# Reshaping a nanobody against EngB

The surface in question is a largely helical face of the bacterial protein EngB, a probable GTP-binding protein. It mixes aromatic and aliphatic side chains with charged and polar ones, and nearby loops complete it.

Target sequence: MDITSAEFVKGVVGSDGILFDGVPQVAFIGRSNVGKSSVINSLVNRNKLVKVGKKPGKTTELNFFSINERQVYFVDLPGYGYAKLGPSQRESIEKLISWYLLYSEVKPKMVVLILDIKAGVTDFDQQTIAMLKEQGHSFVIVANKIDKLNQKERSLRMSEIRKEAGTEEVIAYSAKDKKGVEELLAAIS

Starting nanobody: EVQLVESGGGLVQAGGSLRLFCAASGFTFIFYFMAWLRQAPGKRREWVALINAANTATYADSVKDRFTISRDNAKNTVSLQMNSLKPEDTAIYFCARRDDGDYDLWGQGTQVTVSS

Residues are numbered sequentially along each chain, without an antibody numbering scheme. Both the structures and the binding verdicts drawn from their interfaces were computed, not measured. At each step, a script made replacements in the nanobody, and the variant was compared with the reference, the best design up to then. The starting nanobody, which could not be placed reliably on EngB, was the first reference.

## Step 1: Arg97Val and Asp99Ser

Two charged CDR3 residues, neither with known partners, became smaller and neutral. The variant was expected to be a weaker binder. Its placement also remained uncertain, so no contact could explain the result.

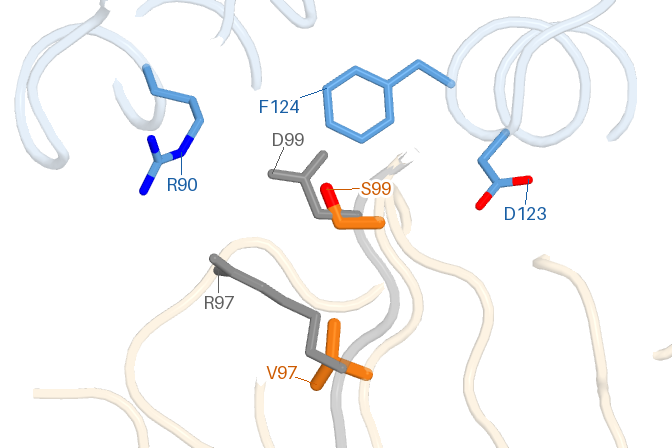
Arg97Val and Asp99Ser are shown with target Arg90, Asp123 and Phe124, with old side chains in gray, new ones in orange and target residues in blue. These views use one predicted model apiece and draw its polar contacts as dashes; the text follows the consensus of the predictions, so the two can differ.

## Step 2: Phe31Leu, Phe33Val and Asp100Asn

Two CDR1 rings gave way to aliphatic side chains, and a CDR3 acid became an amide, all at positions without established contacts. Predicted affinity fell. No dependable binding mode emerged, and the three effects could not be separated.

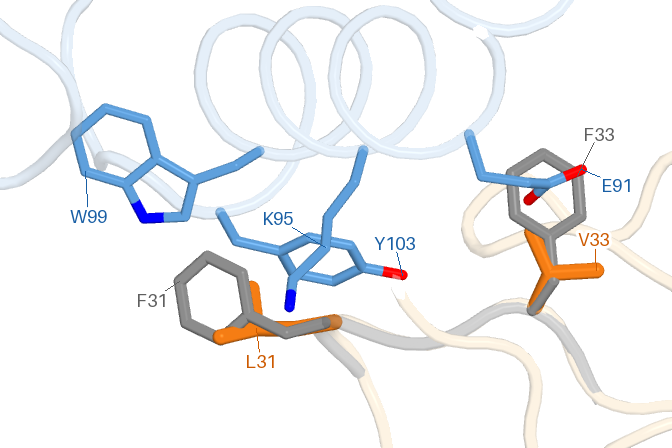
Phe31Leu and Phe33Val are shown with target Glu91, Lys95, Trp99 and Tyr103, with the old binder overlaid on the new pose.

## Step 3: Ile30Leu

This CDR1 replacement moved a branch point in a side chain whose partners were unknown. It was expected to hurt, although the model was too uncertain to show why.

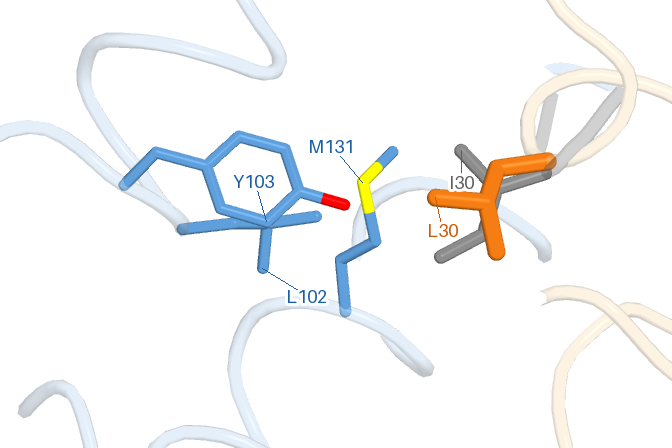
Ile30Leu is shown with target Leu102, Tyr103 and Met131.

## Step 4: Phe33Ser

Phe33, still without defined contacts, was exchanged for a small polar residue. The variant was predicted to bind more weakly. Lost hydrophobic surface was a possible cause, but no trustworthy structure supported it.

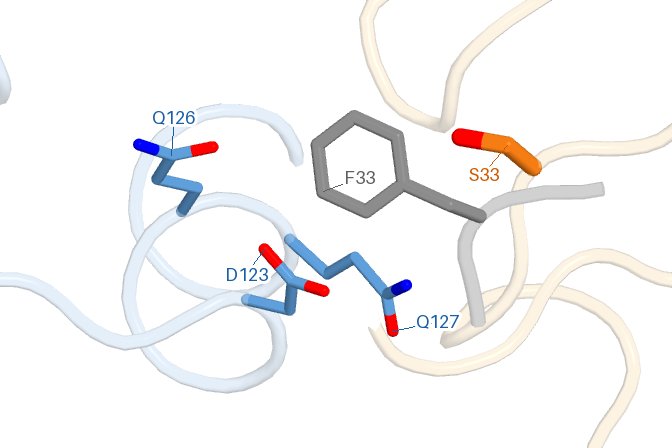
Phe33Ser is shown with target Asp123, Gln126 and Gln127.

## Step 5: Gly26Ala, Phe33Ala and Asn52Gln

CDR1 gained a methyl group and lost a ring, while an amide in CDR2 grew longer. None of the old residues had assignable partners. Predicted affinity dropped, and the orientation stayed unresolved, leaving the cause open. The starting nanobody remained the reference.

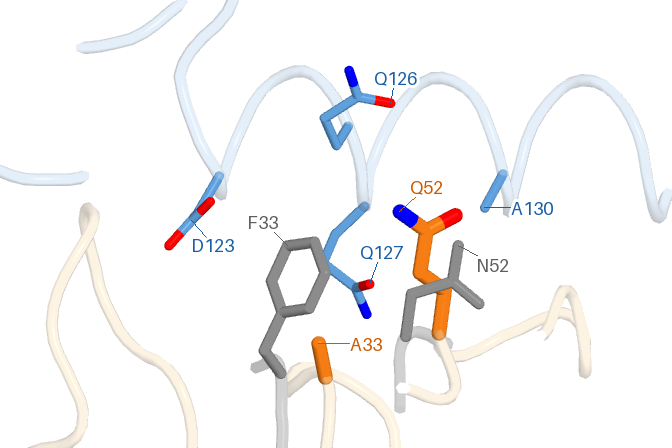
Phe33Ala and Asn52Gln are shown with target Asp123, Gln126, Gln127 and Ala130.

## Step 6: Ala53Phe

A small CDR2 residue with no established contacts acquired an aromatic ring. The modelled interface improved, and the variant became the reference.

The nanobody now had a credible position on EngB. Phe53 rested against target Leu102, Ala130, Met131 and Glu134, while its backbone hydrogen-bonded to Gln127. The ring probably supplied an anchor by covering a mostly nonpolar patch too broad for alanine.

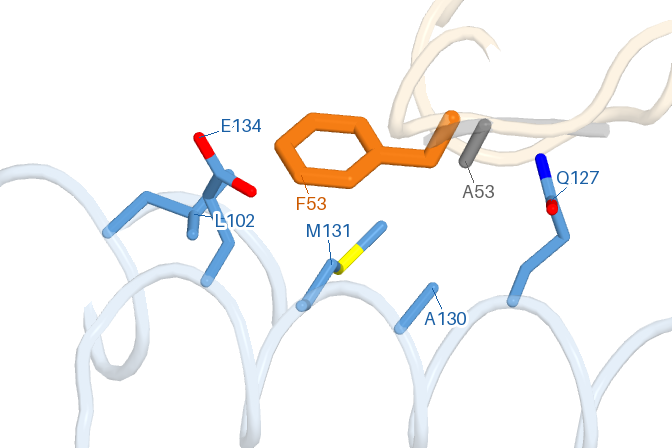
Ala53Phe is shown with target Leu102, Gln127, Ala130, Met131 and Glu134.

## Step 7: Gly101Lys

Gly101 in CDR3, whose backbone hydrogen-bonded to target Asp123, became a long, basic residue. Predicted affinity rose sharply, and the replacement was carried forward.

Lys101 kept that backbone bond without adding a side-chain contact, and binder Asp100 actually lost a salt bridge to target Arg31. The contacts therefore did not explain the gain.

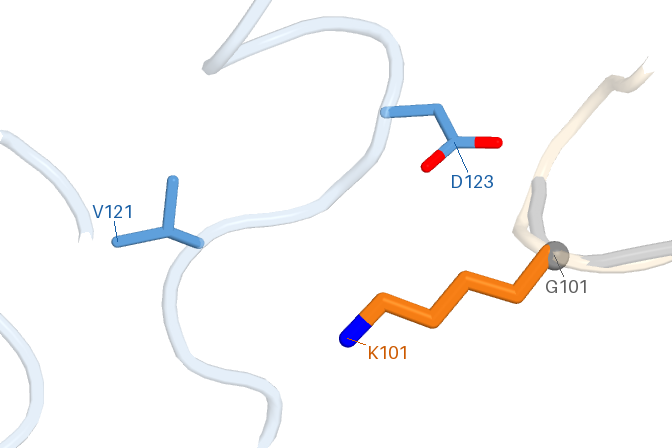
Gly101Lys is shown with target Val121 and Asp123.

## Step 8: Phe31Trp and Phe33Leu

In CDR1, Phe31 lay against target Tyr80, Glu94, Ile97 and Phe124, and Phe33 against Gln126 and Gln127. One side chain grew and the other shrank. The result was expected to be a stronger binder and became the reference.

Trp31 retained the old partners and also reached target Met131, while Leu33 met Asp123 and Gln127. Binder Tyr32 gained contact with target Phe124. Against this, binder Thr28 lost its hydrogen bond to target Glu94, and binder Asp100 lost a backbone bond to Asp123, leaving the two acids close together. Better nonpolar coverage may have outweighed these costs, though neither replacement could be credited alone.

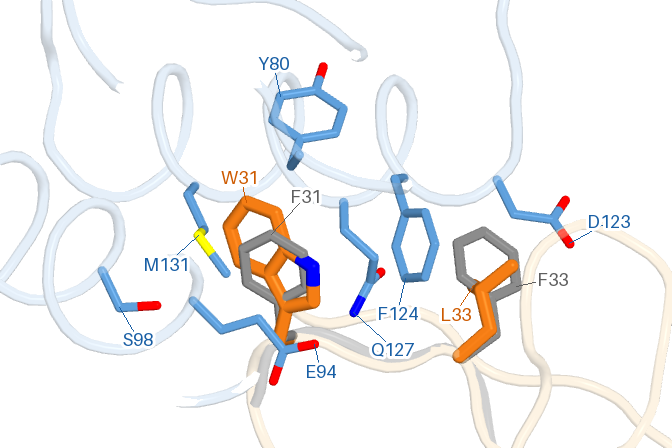
Phe31Trp and Phe33Leu are shown with target Tyr80, Glu94, Asp123, Phe124, Gln127 and Met131.

## Step 9: Arg98Ser, Asp99Ala and Asp100Pro

Three consecutive CDR3 charges were removed. Arg98 had formed a salt bridge with target Asp123 and Asp99 another with Arg90, while Asp100 sat near the similarly charged Asp123. The modelled interface deteriorated severely.

The nanobody no longer had a reliable placement. Losing the salt bridges plausibly cost more than any relief of repulsion could repay, and proline may also have distorted the loop.

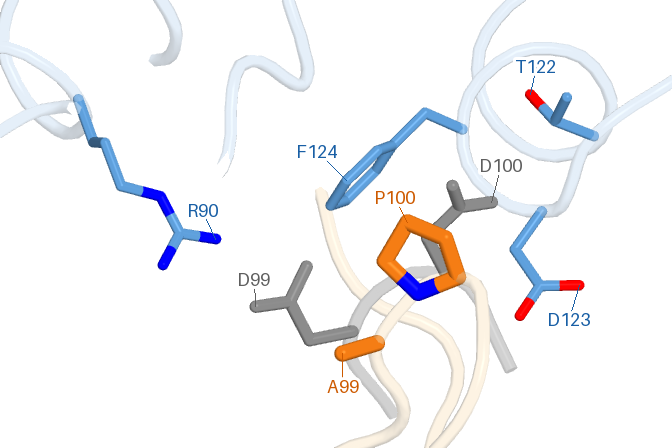
Asp99Ala and Asp100Pro are shown with target Arg90, Thr122, Asp123 and Phe124, with the variant overlaid on the earlier pose.

## Step 10: Phe53Ala

Phe53, which covered target Leu102, Ala130, Met131 and Glu134, was returned to alanine. The variant was predicted to bind far more weakly.

Ala53 kept only the backbone bond to target Gln127. Binder Ile30 shifted from target Tyr103 to Leu102, and binder Ala54 settled against target Ala130, evidently without compensating. Since the backbone bond survived, this reversal pointed to the ring itself as the valuable part.

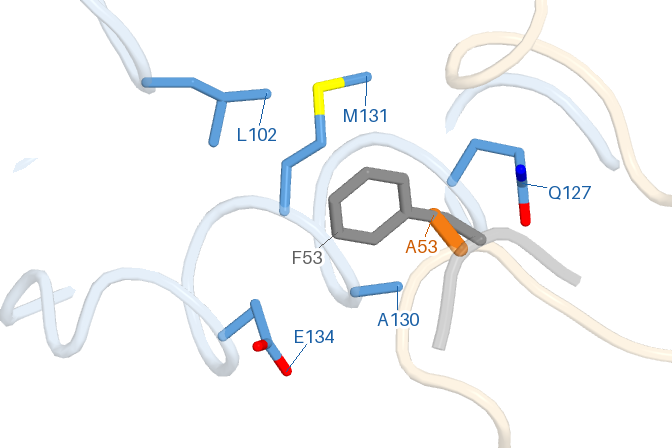
Phe53Ala is shown with target Leu102, Gln127, Ala130, Met131 and Glu134.

## Step 11: Leu33Tyr

Leu33, in contact with target Asp123 and Gln127, became a larger aromatic residue with a hydroxyl group. This replacement was expected to hurt.

Tyr33 kept both partners and added target Gln126, but made no hydrogen bond. The ring may have crowded this polar region or shielded it from water without compensation. Touching more of the target did not ensure a better prediction.

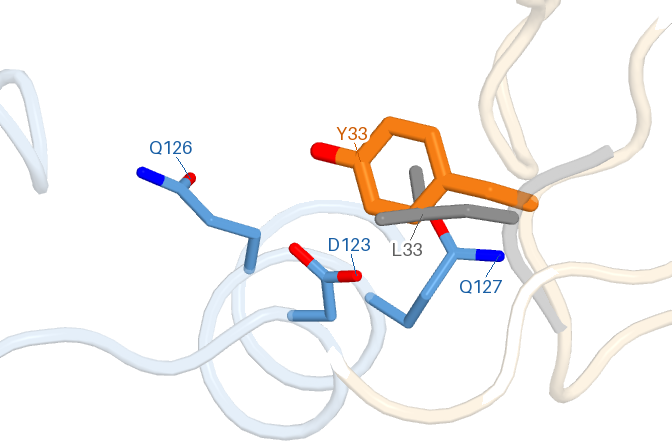
Leu33Tyr is shown with target Asp123, Gln126 and Gln127.

## Step 12: Gly26Ala, Ile30Thr and Ala54Ile

In CDR1, Gly26 only grazed target Glu91, whereas Ile30 leaned on Tyr103 and bonded to Gln127 through its backbone. Ala54 in CDR2 brushed Ala130 and Glu134. With all three replaced, predicted affinity fell steeply.

The binding mode became uncertain. Threonine may have weakened the nonpolar contact, isoleucine may have been too bulky beside Phe53, or alanine may have restricted the backbone.

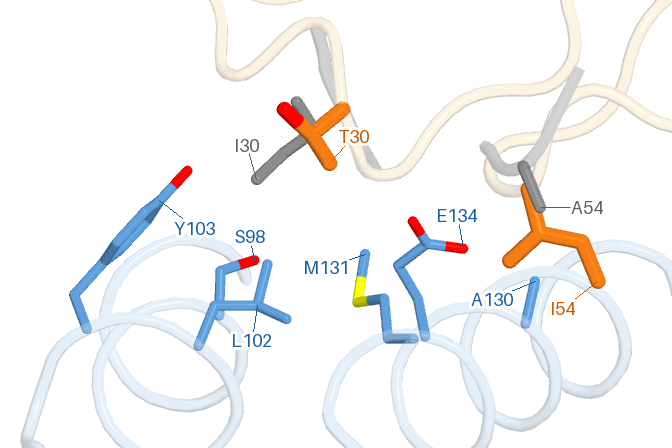
Ile30Thr and Ala54Ile are shown with target Leu102, Tyr103, Ala130 and Glu134, with the variant overlaid on the earlier pose.

## Step 13: Arg98Lys, Lys101Gly and Asp102Pro

In CDR3, Arg98 pressed against target Asp123 in a salt bridge, Lys101 bonded to the same residue through its backbone, and Asp102 had no consistent partner. The triple variant was predicted to bind more tightly and became the reference.

Lys98 preserved the salt bridge, Gly101 kept the backbone bond, and Pro102 made no lasting contact. Binder Asp100 gained hydrogen bonds to target Thr122 and the backbone of Asp123, and binder Thr28 gained one to target Glu91. The loop may have adopted a better-fitting shape, though no single cause was isolated. Lysine at 101, so favorable earlier, was dispensable in this combination.

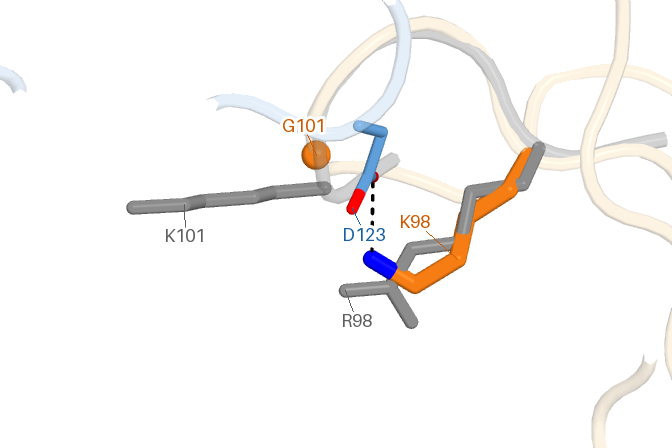
Arg98Lys and Lys101Gly are shown with target Asp123.

## Step 14: Asn52Ile and Phe53Leu

Asn52 skimmed target Gln126, Gln127 and Ala130, beside Phe53 on its patch around Met131. Both became aliphatic. The variant was expected to be a much weaker binder.

Ile52 remained peripheral. Leu53 reached only target Ala130 and Met131, losing Leu102, Glu134 and the backbone bond to Gln127. Binder Thr28 and Ile30 picked up contacts with target Lys95 and Leu102, respectively. As with alanine, incomplete coverage by residue 53 was the likely problem, although Ile52 may have contributed.

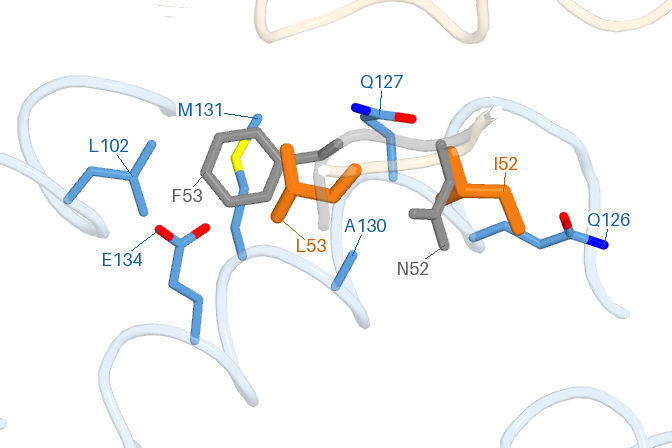
Asn52Ile and Phe53Leu are shown with target Leu102, Gln126, Gln127, Ala130, Met131 and Glu134.

## Step 15: Tyr32Asn

Tyr32 in CDR1 lay against target Glu94 and Phe124, hydrogen-bonded to Glu94, and bonded to Gln127 through its backbone. With asparagine in its place, the modelled interface deteriorated.

Only the backbone bond remained, and binder Thr28 also lost its bond to target Glu91. Asparagine was probably too short to reproduce tyrosine's combination of ring contact and polar reach.

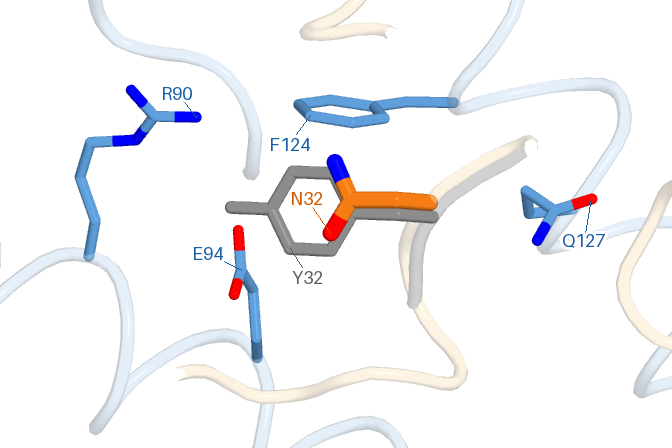
Tyr32Asn is shown with target Arg90, Glu94, Phe124 and Gln127.

## The resulting design

The best design came from step 13 and differed from the start by Phe31Trp, Phe33Leu, Ala53Phe, Arg98Lys and Asp102Pro. It was predicted to bind far more tightly than the starting nanobody, with a confidently modelled interface.

Final nanobody: EVQLVESGGGLVQAGGSLRLFCAASGFTFIWYLMAWLRQAPGKRREWVALINFANTATYADSVKDRFTISRDNAKNTVSLQMNSLKPEDTAIYFCARKDDGPYDLWGQGTQVTVSS

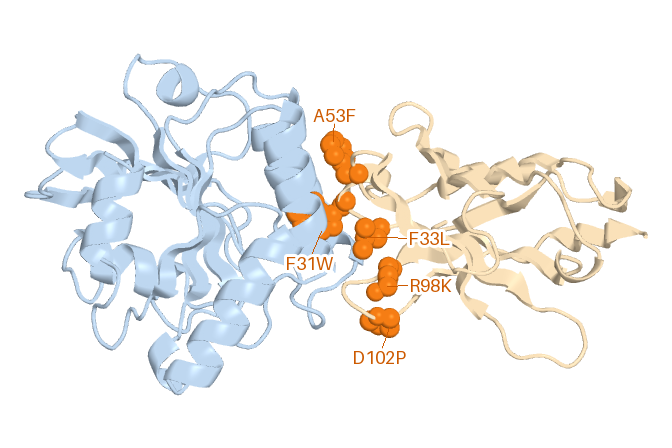
The whole final complex is shown with the target in pale blue, the binder in pale orange and side chains that differ from the start as orange spheres.

## What EngB wants from a binder

The predictions favored aromatic side chains on the nonpolar parts of this face. The clearest case was binder Phe53 over target Leu102, Ala130 and Met131. Binder Tyr32 joined ring contact at target Phe124 to a hydrogen bond with Glu94, and binder Trp31, never tested alone, spanned target Tyr80, Ile97, Phe124 and Met131. Aliphatic residues suited binder positions 30 and 33, with isoleucine against target Tyr103 and leucine beside Asp123 and Gln127.

Around these, the favored design matched charges: binder Lys98 with target Asp123, Asp99 with Arg90, and Asp100 with Arg31. Backbone bonds from binder residues 30, 32 and 53 converged on target Gln127.

The predictions argued against shrinking residues 32 or 53, placing tyrosine at 33, stripping the charges from 98 to 100 together, or combining a polar residue at 30 with added bulk at 26 and 54.